# Side-chain edits in a minibinder against a bacterial universal stress protein

Target, a bacterial universal stress protein: MLPHYKKILFATDLSAGAPEVLRHAISLARAYQSEVEILHVLPDINPSVINEVALVMGTDQLAEYELAHTDDVIDTIRQQIQHLAAQELAEHPDDLARIQAIEVHHGPPAATILEEADRYGADLLILGAHGREKLEYALLGSVAKRVMLHATMPVLLVHLDKS

Starting minibinder, 84 residues: SKLEKLKERLEELEDEKDSFDYLVELLFIYYPRMRKKIKDKKDKKKLYKKVKKMYKFLIKKIDEIEEEIEEVEEEIEEVEEEEQ

The predicted pose of the binder on its target:
């Protein structure tokens, strides 16, 4: 029996490759008449990183800004994802309608992706193979590796040409 | 064990990298909003210099961590192969 994907989770890091990965997710959703949920995960900032930045820069204004404007940061990112989808699918409004939800969550990226995949009941999880990492050594991104090690559903990794 | 310590180190590096990556994302939200609120040209220039210095630092840290992750991953592979 061939698989039939009804619920596709696209977890994006909003890198330059995100529009291309979205197009793969939507192409599959069109073929299977699937829903799509888009997820972006905001890591909790490691306190040791905060301390290191403060030591070098004299203060940690970014961490203080995030704490003071948490909902605004989340809303801004959700709007960025909405805009990306609208621009990418401007000529395909029926495909845009397949996006049923855009979620922005705080937490450890791989664990949060897997938790949301389970909560949503995703039949397929789609990621870019590389995030913001350099591709000089053709390394698989650390989040993608961690997701693949623990995923309980099929995972599609989209390789991007970043030459 | 050596393998367990290496895997713990990898997790620490990945968590640190995730934090630096997020700080870069925050910087792209923060800078336009702070710049918009500043009218004095001298103060805009000070903000730009601070943001540029912060961006360079964050990118350098991300690159260093990515190199260390690769080194730790190679060491894990070597240990796992030796244990076969």
């Amino acid at each position: 029996m061939l698989p039939h994907y009804k619920k596709i989770l696209f977890a994006t890091d909003l890198s330059a490759g995100a529009p291309e990965v979205l197009r793969h997710a939507i192409s599959l959703a069109r073929a299977y008449q699937s829903e799509v949920e888009i997820l972006h995960v905001l890591p909790d900032i490691n306190p040791s990183v905060i301390n290191e930045v403060a030591l070098v820069m004299g203060t940690d204004q970014l961490a203080e800004y995030e704490l003071a404007h948490t909902d605004d940061v989340i809303d801004t990112i959700r709007q960025q994802i909405q805009h990306l989808a609208a621009q990418e699918l401007a000529e395909h409004p029926d495909d845009l309608a397949r996006i049923q939800a855009i979620e922005v969550h705080h937490g450890p990226p791989a664990a949060t992706i897997l938790e949301e995949a389970d909560r949503y009941g995703a039949d397929l999880l789609i990621l870019g193979a590389h995030g913001r990492e350099k591709l000089e050594y053709a390394l698989l991104g650390s989040v993608a590796k961690r997701v693949m090690l623990h995923a309980t559903m099929p995972v599609l990794l989209v390789h991007l040409d970043k030459s | 064990s050596k393998l367990e310590k290496l895997k713990e180190r990898l997790e620490e590096l990945e968590d640190e990298k995730d934090s630096f990556d997020y700080l870069v994302e925050l910087l792209f939200i923060y800078y336009p909003r702070m710049r918009k609120k500043i009218k004095d040209k001298k103060d805009k220039k000070k903000l730009y210099k601070k943001v540029k210095k912060m961006y360079k630092f964050l990118i350098k840290k991300i690159d260093e961590i990515e190199e260390e992750i690769e080194e730790v991953e190679e060491e894990i592979e070597e240990v796992e192969e030796e244990e076969q």

The site combines a hydrophobic helical surface, including target Val49, Val53, Val56, Met57 and Leu62, with strand residues such as target Leu42 and Pro43. Binder helix 1 spans both, placing Tyr22 against the strands with a hydrogen bond to target Glu66. Binder helix 2 covers target Val56 and Met57 and forms a salt bridge with target Glu52.

All structures and binding outcomes here are in silico predictions from a model, not measurements. Each trial edits the parent sequence, meaning the best binder so far.

## Helix 1 and the charged rim

Trial 1 combines L23E, E25Y, R33L and E66A, and predicted binding is much weaker. In the parent sequence, binder Leu23 rests on target Leu62, binder Glu25 hydrogen-bonds to target His40, and binder Arg33 pairs with target Asp72. The variant has no reliable pose. Putting charge on a hydrophobic contact while removing polar partners plausibly outweighs any relief of repulsion between binder Glu66 and target Glu133.

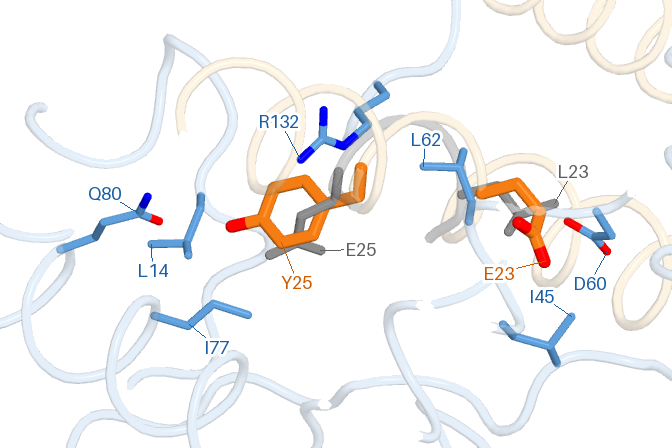
E25Y and L23E are laid onto the parent pose near target Leu62 and Ile77, with old side chains gray, new ones orange and target residues blue. Each close-up shows one of several predicted models, with close polar atoms joined by dashes; only those that persist from model to model count as bonds in the text.

In trial 2, I29W and K61D are predicted to be severely damaging. Binder Ile29 originally lies against target Thr76 and Ile77, and binder Lys61 pairs with target Glu52. The new contacts are uncertain, but tryptophan may be too bulky, and aspartate would face a like charge.

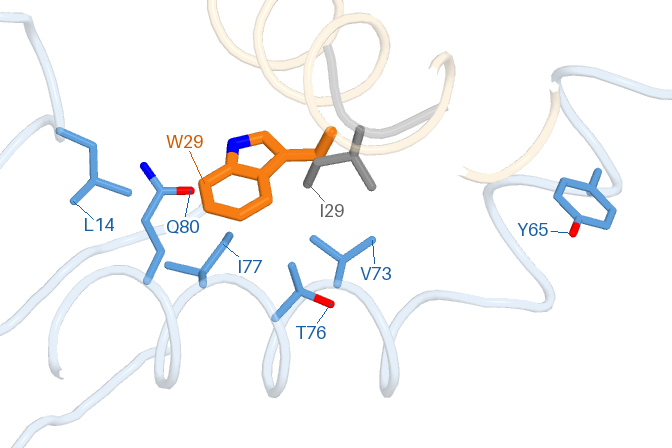
I29W is shown with target Val73, Thr76 and Ile77.

Trial 3 makes I29M, F57H, E66P and E73K, with a large negative predicted effect. The binder cannot be placed with confidence. Histidine may suit target Val53 and Val56 less well than phenylalanine, proline may disrupt helix 2, and E73K reverses a charge that pairs with target Lys145.

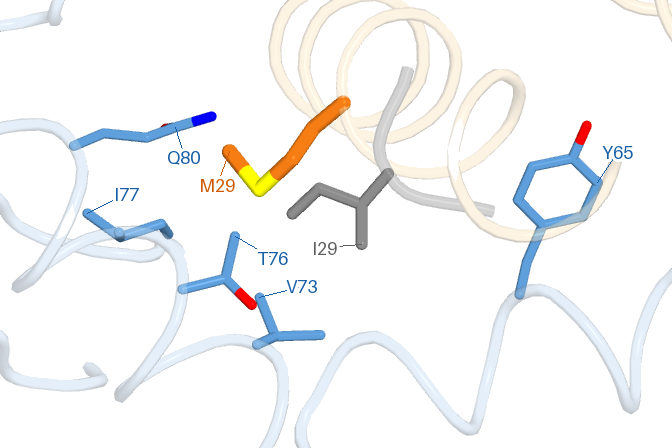
I29M is shown with target Thr76, Ile77 and Gln80.

With K17L, D18N, K50A and L58A in trial 4, the modelled interaction gets much weaker. Binder Asn18 still sits against target Pro43 and Pro109 but, being neutral, loses the salt bridge to target Arg146. The other edited residues have only marginal contacts to begin with, so any effect they have may be indirect.

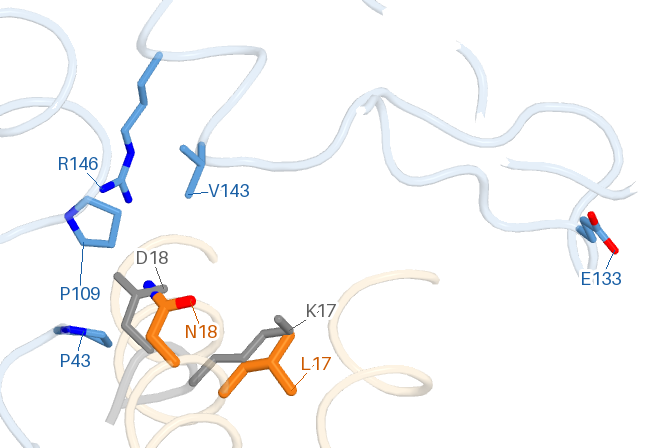
D18N and K17L appear with target Pro43, Pro109, Glu133 and Arg146.

## The helical surface from target Glu52 to Leu62

Trial 5 pairs L27A with K61R, and predicted binding is stronger. The smaller binder Ala27 still reaches target Leu62. On helix 2, binder Arg61 keeps the salt bridge to target Glu52 and also lies against that residue, while binder Met34 gains contact with target Tyr65. Arginine's broad charged group or a closer fit around alanine could be responsible. Both edits enter the parent sequence.

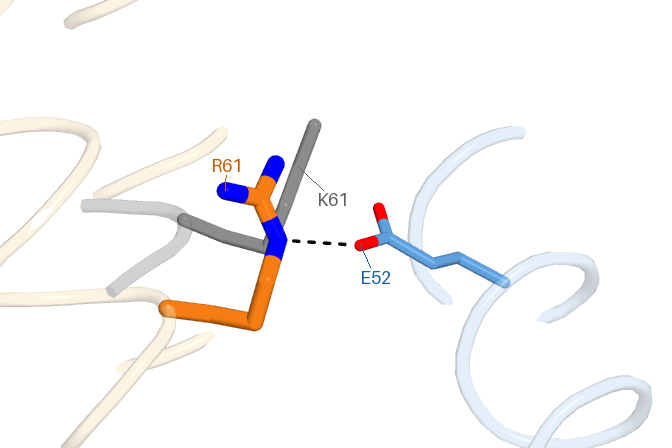
K61R is shown with target Glu52.

Trial 6 introduces E25D, L26V, R33Q and M54F, which are predicted to be highly damaging. Binder Val26 meets target Ala68 instead of Glu66 and Val73, and binder Gln33 loses arginine's links to target Asp72 and Thr76. Binder Phe54 keeps target Met57 but leaves Leu62. The binder shifts, and a new salt bridge from its Asp25 to target Arg132 apparently cannot compensate.

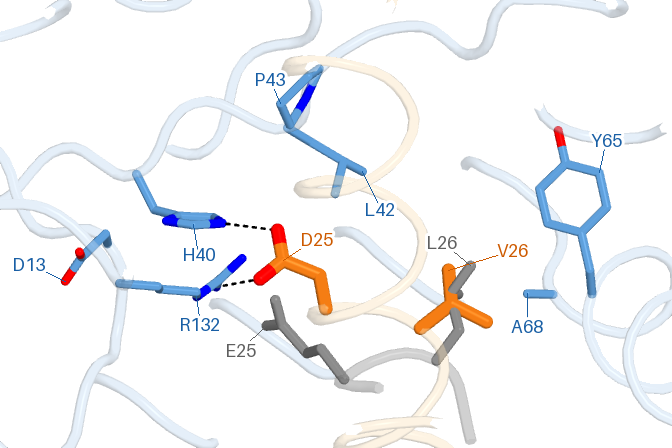
E25D and L26V appear with target His40, Leu42, Ala68 and Arg132.

For A27Y and M54Q in trial 7, the predicted effect is negative. Binder Tyr27 retains the contact with target Leu62, but binder Gln54 touches only target Met57, whereas methionine reaches both. A polar amide is probably a poorer match for this hydrophobic pair, although added bulk at position 27 may also count.

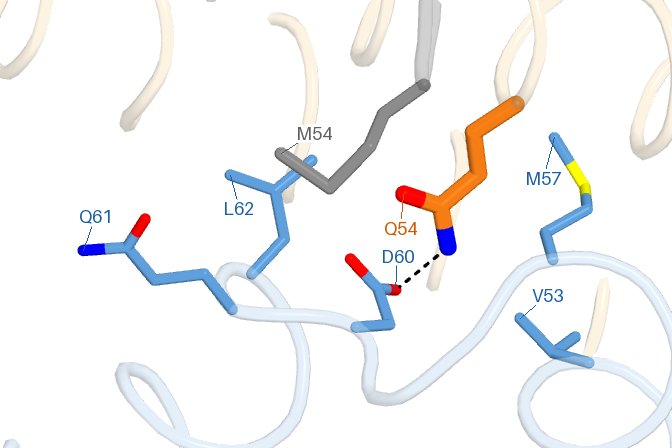
M54Q is shown with target Met57 and Leu62.

Trial 8 makes K50P and E73D, and the modelled interaction gets far weaker. Binder Pro50 preserves the contact with target Gln61, and binder Asp73 gains a salt bridge to target Lys145, so local contacts do not explain the result. Proline may distort helix 2; farther away, binder Tyr22 loses its hydrogen bond to target Glu66.

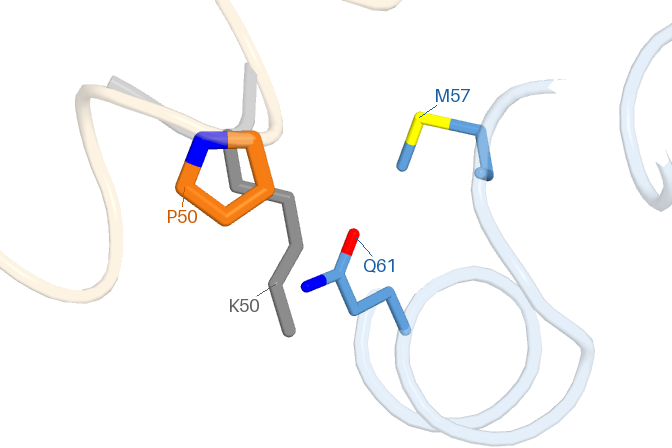
K50P is shown near target Met57 and Gln61, with the old binder laid onto the new pose.

## Helix 1 beside the target strands

In trial 9, E16R, D18T, E25D and K53P leave predicted binding much weaker. Binder Arg16 adds bonds to target Ser48 and Glu52, and binder Thr18 meets target Pro43. However, binder Asp25 leaves target Ile77, binder Pro53 leaves target Met57, and the pose moves. A proline within helix 2 is again a plausible cause.

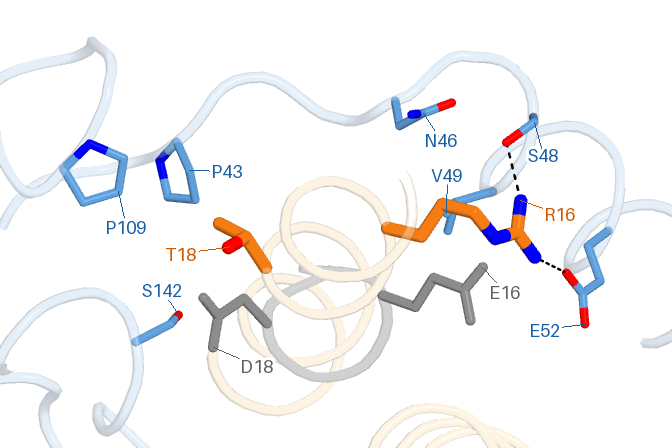
E16R and D18T appear with target Pro43, Ser48, Val49 and Glu52.

Trial 10 combines E25M and Y30L, with a strongly negative predicted effect. Binder Met25 only grazes target Ile77, on which the glutamate rests. Binder Leu30 keeps target Tyr65 but loses Leu62 as the pose changes, suggesting that the larger aromatic ring helps span the two.

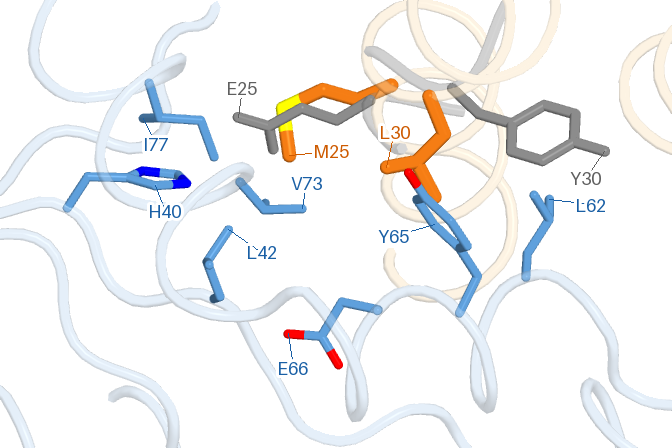
E25M and Y30L appear with target Leu62, Tyr65 and Ile77.

The edits of trial 11, K17V, Y22W, Y30I and I69V, are predicted to be very damaging. Binder Trp22 stays on target Leu42, Pro43 and Ile45 but loses target His106 and the hydrogen bond to target Glu66, perhaps because it lacks tyrosine's hydroxyl. Binder Ile30 and Val69 lose their predecessors' steady contacts, while position 17 remains peripheral.

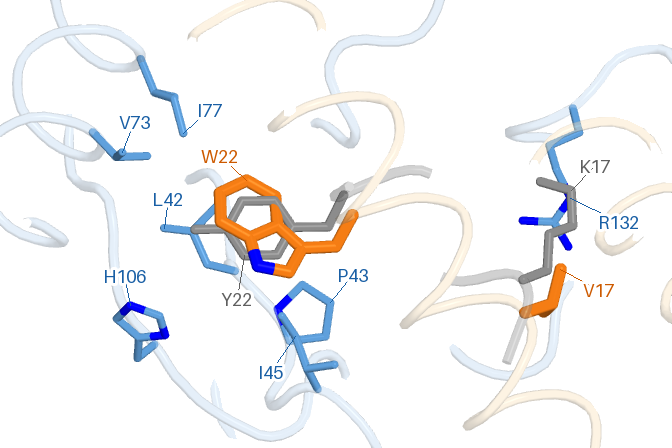
Y22W and K17V appear with target Leu42, Pro43, Ile45 and Arg132.

## Contacts around target His40 and Met57

Trial 12 pairs E25D with F57Y, and predicted binding is far weaker. Binder Asp25 trades target Ile77 for bonds to target His40 and Arg132. Binder Tyr57 gains a hydrogen bond to target Glu52 but loses target Val53. The binder moves and its Tyr22 separates from target Glu66, so the new polar bonds may come at the cost of overall fit.

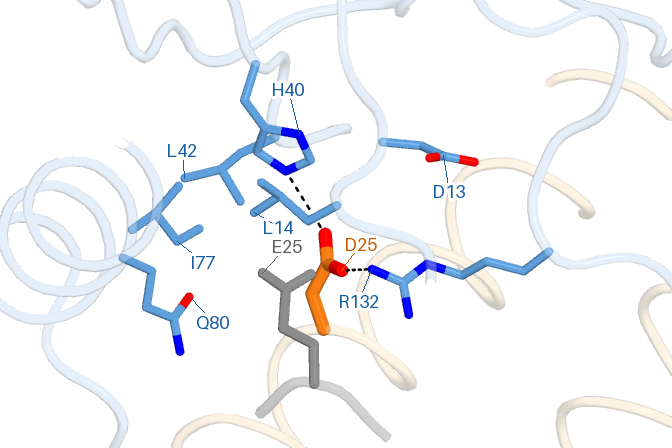
E25D is shown with target His40, Ile77 and Arg132.

With A27L, R33K, K50F and F57Y in trial 13, the modelled interaction gets weaker. In a shifted pose, binder Leu27 meets target Tyr65 instead of Leu62, and binder Lys33 keeps target Thr76 but loses the salt bridge to Asp72. These losses seem to outweigh the added contacts of binder Phe50 with target Met57 and binder Tyr57 with target Glu52.

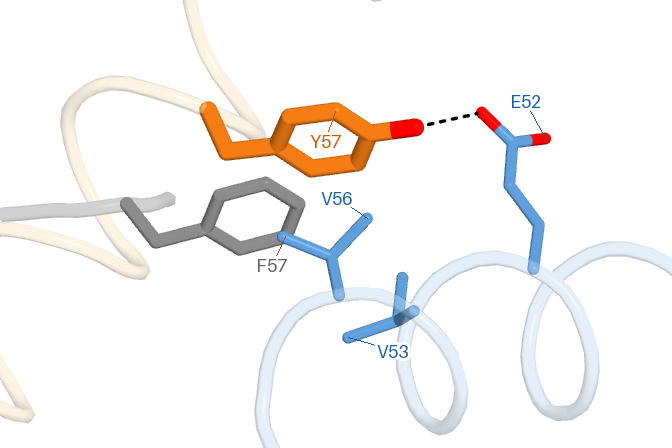
F57Y is shown with target Glu52, Val53 and Val56.

Trial 14 introduces E25Q, K50F, M54A and E68Q, and the predicted effect is strongly negative. Binder Gln25 hydrogen-bonds to target His40, binder Phe50 reaches target Met57, and binder position 68 stays off the interface. Binder Ala54 no longer reaches target Leu62, a loss of hydrophobic contact that may contribute to the accompanying change of pose.

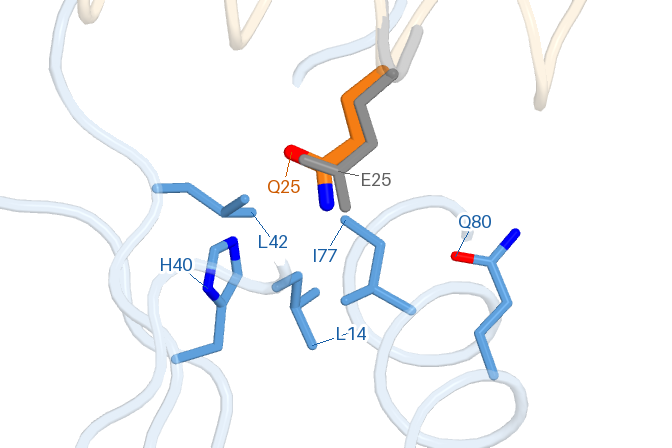
E25Q is shown with target His40, Leu42 and Ile77.

In trial 15, D15S, R33H, M54A and F57Y are predicted to be severely damaging. Binder Ser15 preserves the hydrogen bond to target Asn46, and binder Tyr57 again bonds to target Glu52. The shorter binder His33 makes no lasting contact, and binder positions 23, 27 and 54 all leave target Leu62 as the pose shifts. Uncovering that leucine is probably costly.

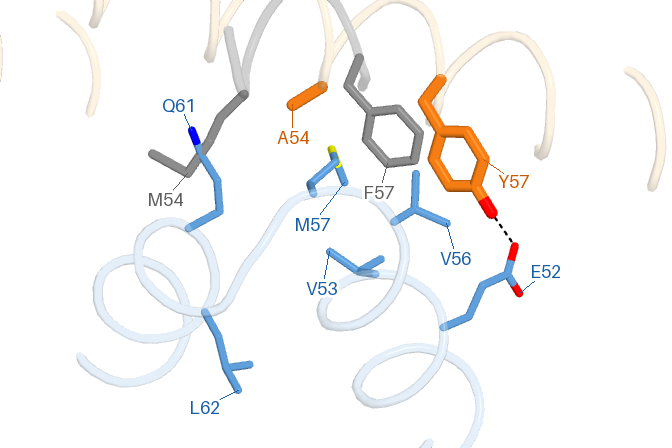
F57Y and M54A appear with target Glu52, Met57 and Leu62.

## Helix 2 and the interface margins

Trial 16 makes R61H and I69Y, and predicted binding is much weaker. Binder His61, shorter than arginine and mostly neutral, loses the salt bridge to target Glu52. Binder Tyr69 gives up target Arg132 and merely brushes target Lys145. As in trial 2, the result is consistent with a need for positive charge at position 61.

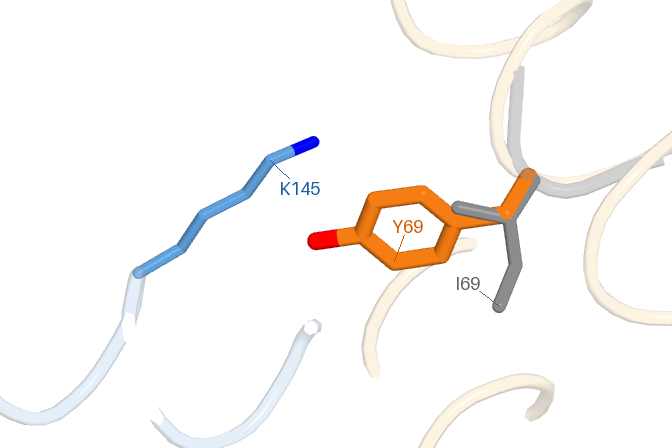
I69Y is shown near target Lys145, with the old binder laid onto the new pose.

Trial 17 combines E11L, E25Q, F57Y and I59R, and the modelled interaction gets stronger. Binder Tyr57 hydrogen-bonds to target Glu52 and lies against target Val56 and Met57. Binder Leu11 gives up a salt bridge to target Arg146, binder Gln25 makes only light contacts, and position 59 has no steady contact before or after. Elsewhere, binder Tyr22 gains target Val73 and binder Leu26 gains target Leu62. F57Y and E25Q also occur in variants with weaker predicted binding, so the gain cannot be assigned to either alone. All four edits are kept.

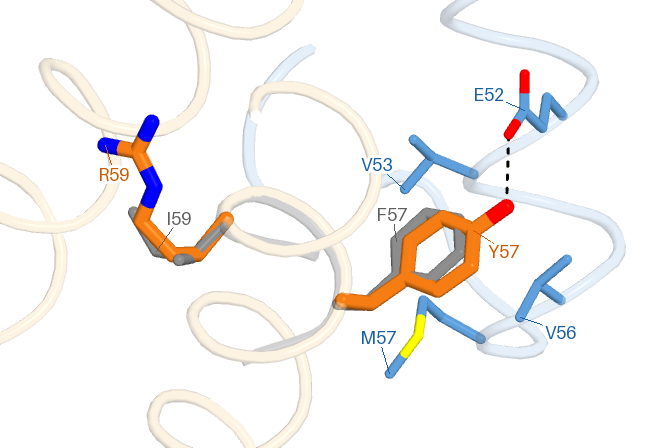
F57Y and I59R appear with target Glu52, Val53, Val56 and Met57.

## The whole interface

The best design carries E11L, E25Q, L27A, F57Y, I59R and K61R. Its interface is confidently modelled, and its predicted binding is stronger than that of the starting design.

Final sequence: SKLEKLKERLLELEDEKDSFDYLVQLAFIYYPRMRKKIKDKKDKKKLYKKVKKMYKYLRKRIDEIEEEIEEVEEEIEEVEEEEQ

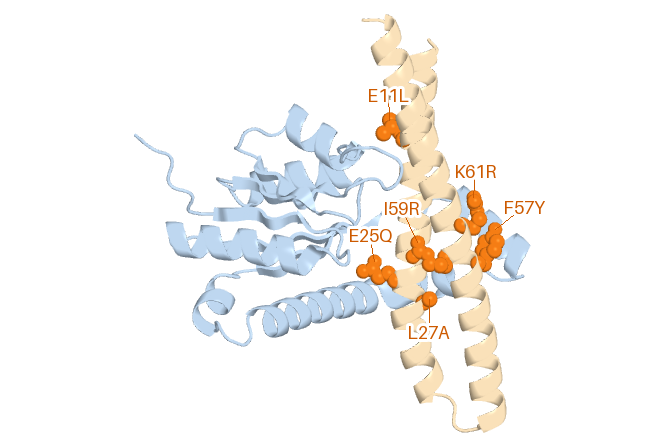
The final complex has the target in pale blue and the binder in pale orange, with side chains that differ from the start as orange spheres.

Because every trial changes several residues, preferences at single positions are inferences. On binder helix 1, the predictions favor tyrosine at 22, whose hydrogen bond to target Glu66 disappears in many of the poorer variants. They favor leucines at 23 and 26, a small residue at 27 and tyrosine at 30 around target Leu62. Isoleucine at 29 suits target Thr76 and Ile77, and arginine at 33 reaches both target Asp72 and Thr76.

On binder helix 2, the predictions favor methionine at 54 across target Met57 and Leu62, phenylalanine or tyrosine at 57 against target Val56, and a long, positive side chain at 61 facing target Glu52. They disfavor proline within this helix, aspartate at 25, smaller aliphatic residues at 30, and added polar bonds that come with a displaced hydrophobic interface.